# Designing a minibinder for a DUF5615 domain-containing protein

The target is a bacterial DUF5615 domain-containing protein.

Target sequence: MRFIIDAQLPPALARFLASLGEEAIHVLDAGLLEADDGEIWSFALDNGWVIITKDDDFQFRASVSKLYPRIVWVRVGNCSKQKLLEIFKKHWDAIKQELEAGAFLVEVI

Starting binder sequence: MSLLEEAEEAYRRLMRIAREEGNPLIYSKVERHFNLFKEAYEAGKRGEDLSRHALVFALDGFSGASDEALRLVAEFYNIIREAMKEVQ

This is the structural model for those sequences.
């Protein structure tokens, strides 16, 4: 699986996932920092990428679309970059297991 | 009634219908998520760092459940989301 991380999440998250052997890129490094949500959506859908995002815009788009990319929706509230990385360090295996089981929308609360 | 008590009631209703319908996927998934939720909610009320208690939910994968069961699933997870906002 390949992961694109939205601008509201830190680029360090992409580097963390890459350190685990995942193919992950932040929109900053993909040249998509100024892209709107529709552009990120189309990129992910066309290329089979999973979107990791804090914003509800992608979940909302999925709710009104017949086709949508897989989405990891991060809803852990306001937290530091360090706390966010700790959450992903602890729970990534669970997130990945749900995606591998065929889930298209995984919520992290 | 507190949001924890509301979640407990929703959990019991959902577990009853999942048992009656013979849907083990709902039964096992919901039980696991409720137990994780209780730990996270209580930790949040104590002011603990919730990074250890993040909840990972697949929001799909309930195909085959009756309309009543799906309604209870939606209700259960909505209450959990509201409860977690309270302790965030």
């Amino acid at each position: 699986m390949r992961f694109i991380i939205d601008a509201q999440l830190p680029p360090a998250l992409a580097r963390f996932l890459a350190s685990l052997g995942e193919e992950a890129i932040h929109v900053l490094d993909a040249g998509l920092l100024e892209a709107d949500d529709g552009e990120i959506w189309s990129f992910a859908l066309d290329n089979g990428w999973v979107i990791i995002t804090k914003d509800d815009d992608f979940q909302f788009r999925a709710s009104v679309s017949k086709l949508y990319p897989r989405i990891v929706w991060v809803r852990v509230g306001n937290c530091s970059k360090q706390k966010l990385l700790e959450i992903f360090k602890k729970h990534w295996d669970a997130i990945k297991q749900e995606l591998e089981a065929g889930a298209f929308l995984v919520e992290v609360i | 009634m507190s949001l924890l008590e509301e979640a407990e009631e929703a959990y019991r209703r959902l577990m009853r219908i999942a048992r009656e319908e013979g849907n083990p996927l709902i039964y096992s998934k919901v039980e696991r998520h409720f137990n994780l939720f209780k730990e996270a909610y209580e930790a949040g009320k104590r002011g603990e760092d919730l990074s250890r208690h993040a909840l990972v939910f697949a929001l799909d994968g309930f195909s085959g459940a009756s309309d009543e069961a799906l309604r209870l699933v939606a209700e259960f997870y909505n209450i959990i989301r509201e409860a977690m906002k309270e302790v965030q």

All structures and binding outcomes here come from a computer model assessing predicted interfaces, and none is measured.

## The binder's strand and its flanking loops

What happens when the binder changes F to K at position 57 and L to F at position 59?

Predicted binding is weaker, so the starting design remains the parent. Both original strand residues make backbone hydrogen bonds to the target, with F57 resting against target I109 and L59 against target L105 and E107. The variant cannot be placed reliably, and neither change can be blamed alone.

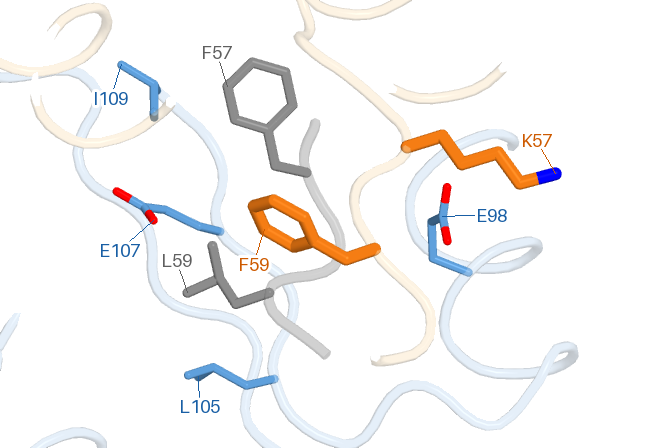
F to K at 57 and L to F at 59 are overlaid on the parent's pose near target L105, E107 and I109, with old side chains gray, new ones orange and target residues blue. Only one of the repeated predictions is pictured each time, with dashes for its possible hydrogen bonds; the discussion ignores those that don't recur across predictions.

How does R to S at position 52 fare?

It is computed to be favorable and enters the parent. The loop arginine only grazes target K90 and H91, whereas serine hydrogen bonds to K90, as binder S51 now does too. Removing a positive charge beside a lysine may also help.

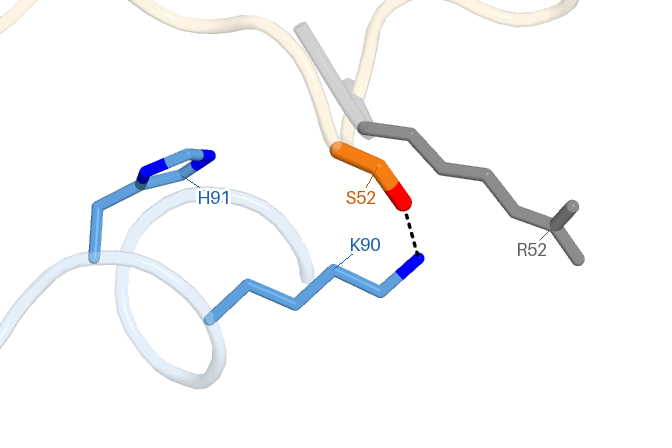
R to S at 52 is shown beside target K90 and H91.

What follows from L to E at position 50, F to L at position 57 and D to Y at position 60?

Predicted binding is stronger, and all three carry forward. Binder E50 brushes target C79, K83 and I87, where leucine had no lasting contact, and L57 keeps the contacts of F57. Binder D60 bonded to the backbone of target F104 and L105; Y60 instead hydrogen bonds to target E98 and lies across A101, G102 and A103.

The binder's hydrogen bonds to target K90 disappear, while its L59 gains a backbone bond to target F104. A flat ring plausibly suits the small residues of the target loop, but the three changes share the credit.

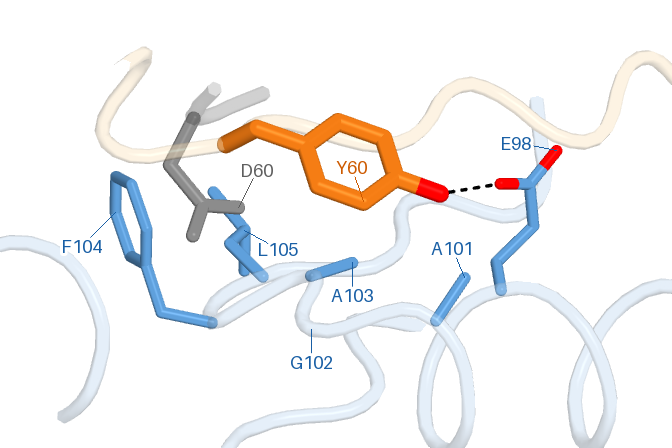
D to Y at 60 is shown with target E98 and A101 through L105.

What does V to N at position 56 do?

Predicted binding is far weaker, and valine stays. From the binder's strand it nestles against H91, A94 and I95 of a target helix. The variant has no dependable pose, but a polar amide probably suits this largely nonpolar patch poorly.

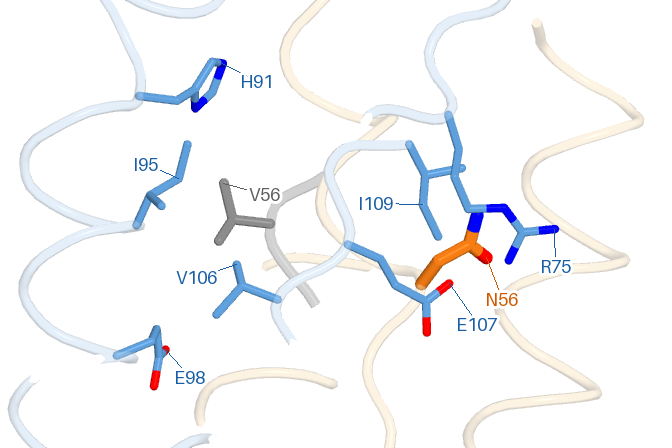
V to N at 56 is overlaid on the parent's pose near target H91, I95 and V106.

How does a round combining H to V at position 53, L to E at position 59 and Y to R at position 60 turn out?

It is computed to be strongly unfavorable and is dropped. Binder residue 53 skims target I109 either way. E59 gives up leucine's backbone bonds and packing with target F104 and L105 and puts a negative charge near target E107. R60 loses tyrosine's contacts and only grazes target Y68. Charge repulsion and lost strand pairing are plausible causes.

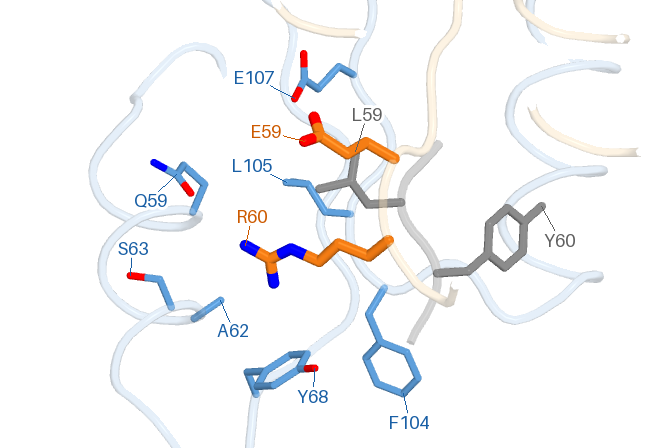
Y to R at 60 and L to E at 59 are shown with target Y68, F104, L105 and E107.

## The loop beside the target helix

What comes of K to Y at position 29 with S to A at position 51?

The pair strengthens predicted binding and joins the parent. Binder Y29 loses lysine's faint contact with target E98 and A101. A51 keeps serine's contacts with target E86, I87 and H91 and adds packing against K90, perhaps because a methyl group suits lysine's hydrocarbon stem. Elsewhere, binder E50 settles against target K83 and binder Y77 hydrogen bonds to target E107, though some packing on target H91 and L105 is lost. Neither change is tested alone.

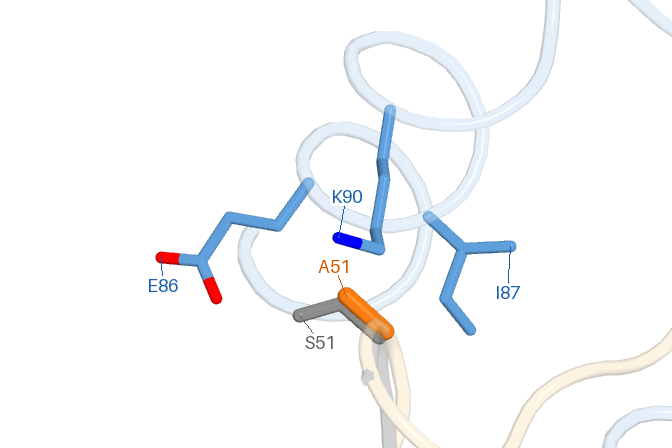
S to A at 51 is shown with target E86, I87 and K90.

What about A to R at position 51 with Y to F at position 77?

Predicted binding is much weaker, so both are discarded. No reliable pose emerges. Arginine may crowd alanine's place against target E86, I87 and K90, while phenylalanine lacks the hydroxyl that lets tyrosine bond to target E107.

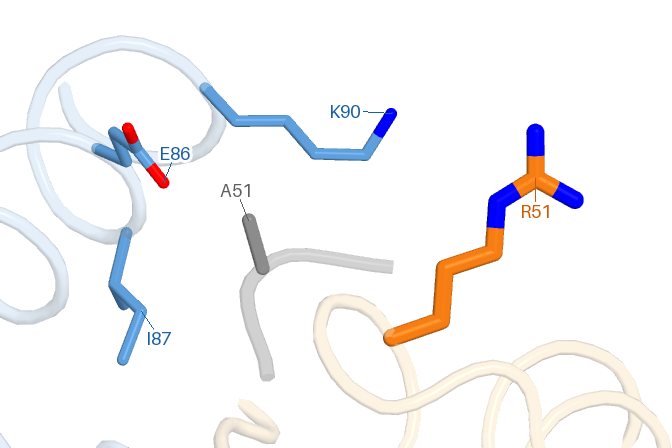
A to R at 51 is overlaid on the parent's pose beside target E86, I87 and K90.

## Side chains along the paired strands

How does L to W at position 59 compare with the parent?

It is computed to be highly unfavorable, and leucine remains. Tryptophan preserves the backbone bonds to target F104 and L105 and the packing on F104, even adding contact with L105 and a hydrogen bond to E107. These contacts do not explain the loss.

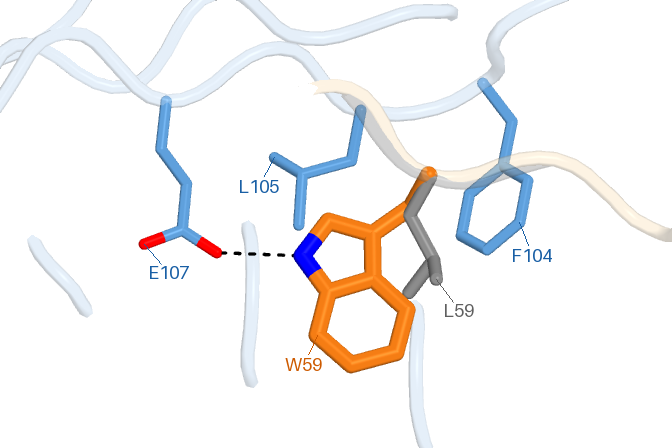
L to W at 59 is shown with target F104, L105 and E107.

What results from S to L at position 52, L to R at position 57 and R to M at position 81?

Predicted binding falls sharply, leaving the parent unchanged. In the parent, S52 lightly touches target K90, L57 rests on target I109, and R81 forms a salt bridge with target E107. The variant's placement is uncertain, but methionine cannot keep that bridge, and arginine may be a poor partner for I109.

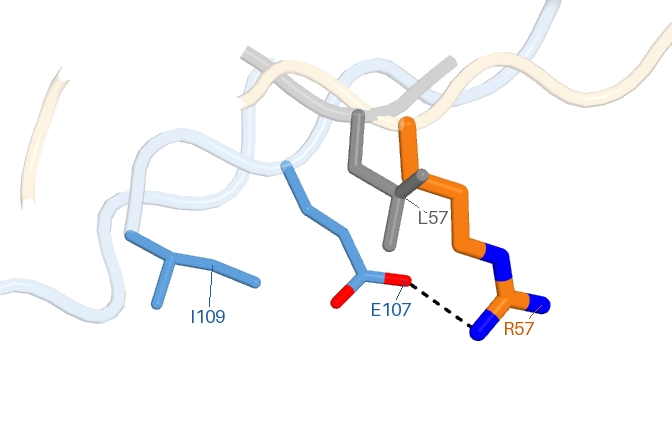
L to R at 57 is shown near target E107 and I109.

What does L to H at position 57 do alone?

Predicted binding is far weaker, so leucine is kept. Histidine retains the backbone bond to target E107 and the packing on I109, and only binder A51's contact with target E86 is lost. The contacts explain little, though I109 may prefer a nonpolar neighbor.

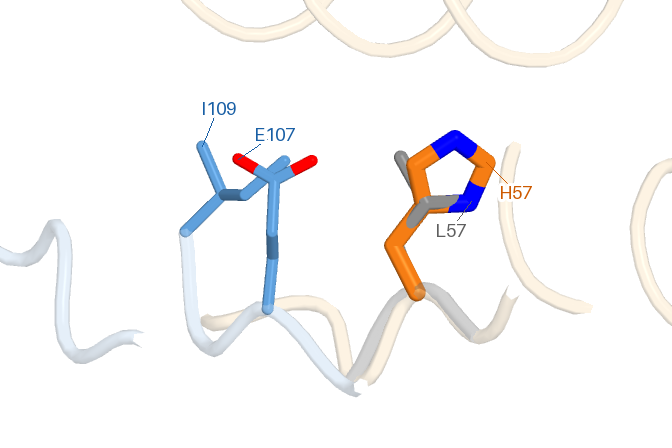
L to H at 57 is shown beside target E107 and I109.

How does V to M at position 56 fare?

The change is computed to be unfavorable and is set aside. Methionine still touches target H91 and I95, but leaves A94 and reaches V106 and V108. Extra reach brings no benefit, perhaps because compact, branched valine better supports a strand.

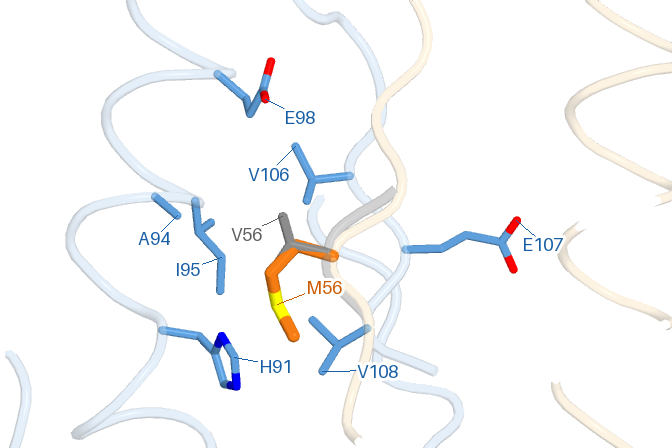
V to M at 56 is shown among target H91, A94, I95, V106 and V108.

What happens when V to N at position 56 is tried on the current parent?

Predicted binding is again much weaker, and valine stays. This time asparagine is modelled hydrogen bonding to target H91 and touching I95, but contact with A94 goes, and binder Y77 lets go of target E107. The new bond probably fails to repay the cost of taking an amide out of water.

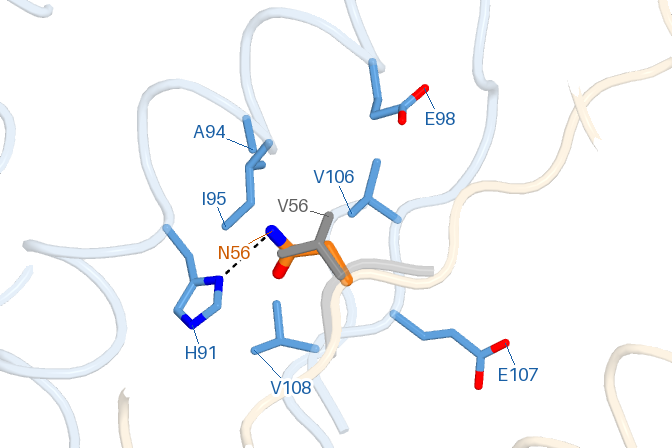
V to N at 56 is shown among target H91, A94 and I95.

## The strand and the residues bordering it

What is the effect of A to S at position 51, Y to K at position 60 and G to I at position 61?

The set is computed to be very unfavorable and is not kept. The variant has no trustworthy pose. Serine reverses an earlier change beside target K90, lysine removes the ring lying on target A101 through A103, and isoleucine adds bulk where glycine skims target F104. Any of these could contribute.

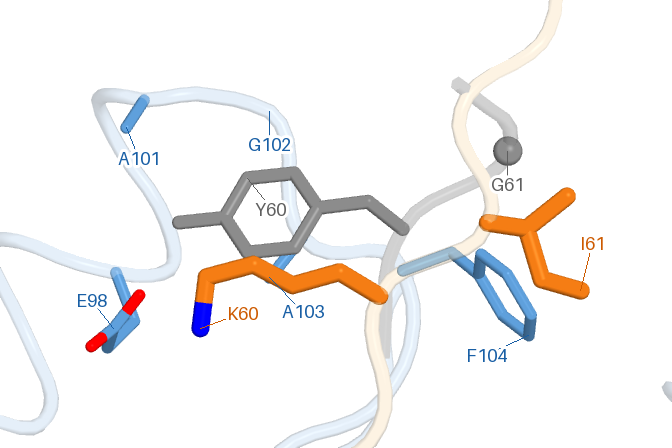
Y to K at 60 and G to I at 61 are overlaid on the parent's pose near target E98 and A101 through F104.

Where do V to L at position 56, L to Q at position 57 and Y to E at position 77 lead?

They lead to far weaker predicted binding, and the parent stands. Without a reliable pose, the reasons are tentative. Leucine may fit valine's site by target I95 less well, glutamine replaces a nonpolar partner of target I109, and glutamate could repel target E107, to which tyrosine bonded.

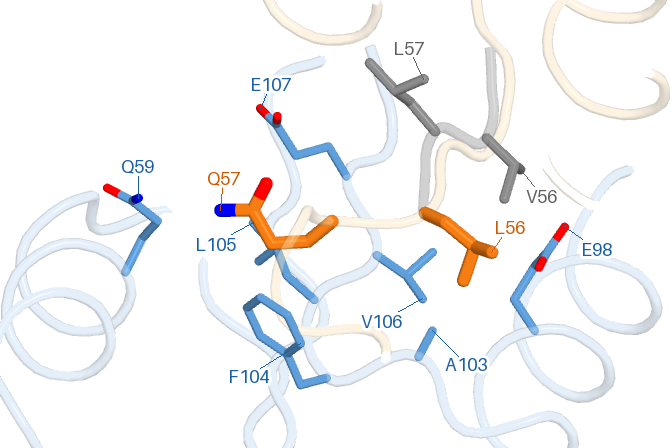
V to L at 56 and L to Q at 57 are overlaid on the parent's pose near target E98 and A103 through E107.

How does H to R at position 53 turn out?

It is computed to be favorable and becomes part of the parent. Both loop residues make only glancing contact with target I109, so the contacts leave the gain unexplained.

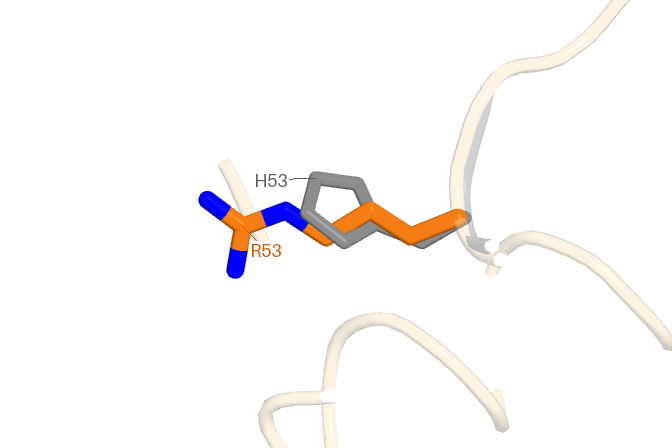
H to R at 53 is shown with no target residue near enough to draw.

What follows from A to T at position 54, L to F at position 55 and L to H at position 59?

Predicted binding is weaker, and none is retained. Binder T54 presses on target I87 and H91, which alanine only brushed, and F55 keeps the backbone bond to target I109. H59 adds packing on target L105 and a hydrogen bond to E107, but binder Y77 loses its hold on E107 and binder R81 no longer packs there. Histidine may be displacing more useful partners.

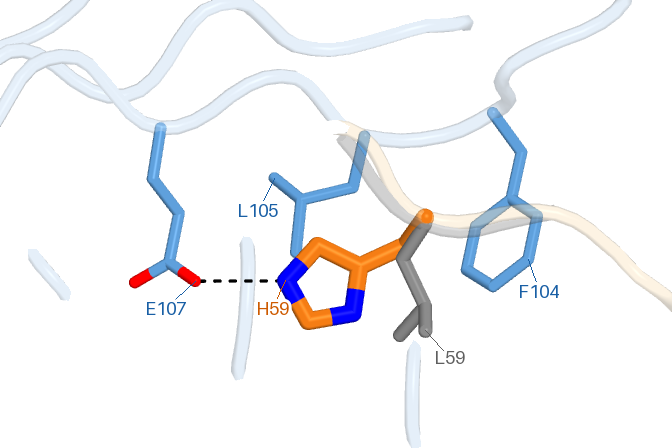
L to H at 59 is shown with target F104, L105 and E107.

What does G to I at position 61 do by itself?

Predicted binding drops steeply, so glycine remains. It hardly touches target F104, and the variant cannot be positioned with confidence. The loop may need glycine's small size or backbone freedom.

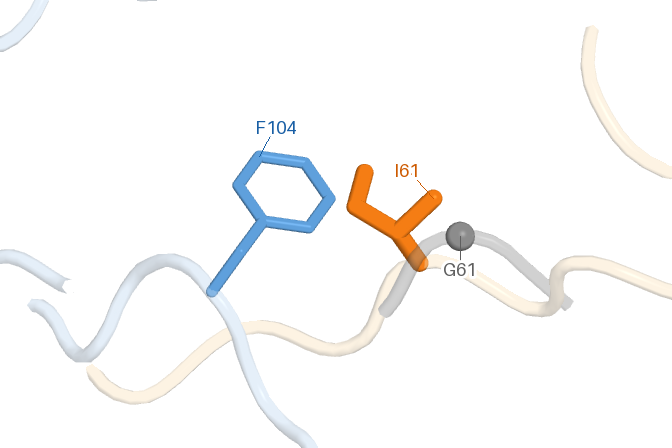
G to I at 61 is overlaid on the parent's pose beside target F104.

What comes of L to M at position 55, V to L at position 56 and L to I at position 59?

This round is computed to be unfavorable, and the parent is kept. Binder M55 adds packing on target I109, L56 trades target H91 for V106 and V108, and I59 adds contact with target L105. Meanwhile, target E107 gains contact with binder L57 but loses Y77 and the packing from R81, which may outweigh the additions.

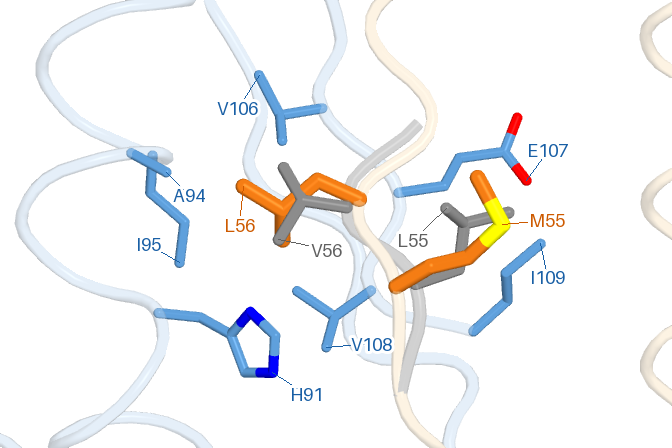
V to L at 56 and L to M at 55 are shown with target H91, A94, I95 and V106 through I109.

## The whole interface

The best design is the parent formed by H to R at position 53. It also carries Y29, E50, A51, S52, L57 and Y60, and its predicted binding is far stronger than that of the starting design.

Final binder sequence: MSLLEEAEEAYRRLMRIAREEGNPLIYSYVERHFNLFKEAYEAGKRGEDEASRALVLALYGFSGASDEALRLVAEFYNIIREAMKEVQ

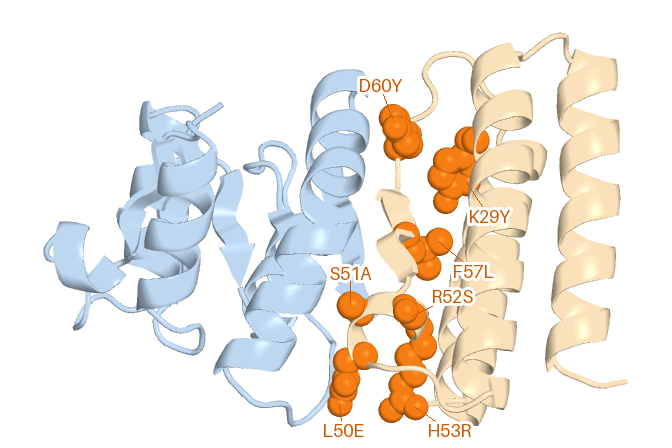
The final complex is shown with the target pale blue, the binder pale orange and the side chains that differ from the start as orange spheres.

The predictions favor a binder strand at positions 55 to 59 that pairs its backbone with target F104, L105, E107 and I109. Its preferred side chains are nonpolar and modest in size: valine at 56 against the target helix, and leucine at 57 and 59. In the flanking loops, the favored designs have E50 near target K83, small residues at 51 and 52 near target K90, arginine at 53, tyrosine at 60 bonding to target E98, and glycine at 61. From the binder's helices, R32 pairs with target E98, Y77 and R81 hold target E107, and M84 covers target I109.

The predictions argue against polar or charged replacements at 56 and 57, extra bulk at 56, 59 or 61, and new contacts that come at the expense of those Y77 and R81 make with target E107.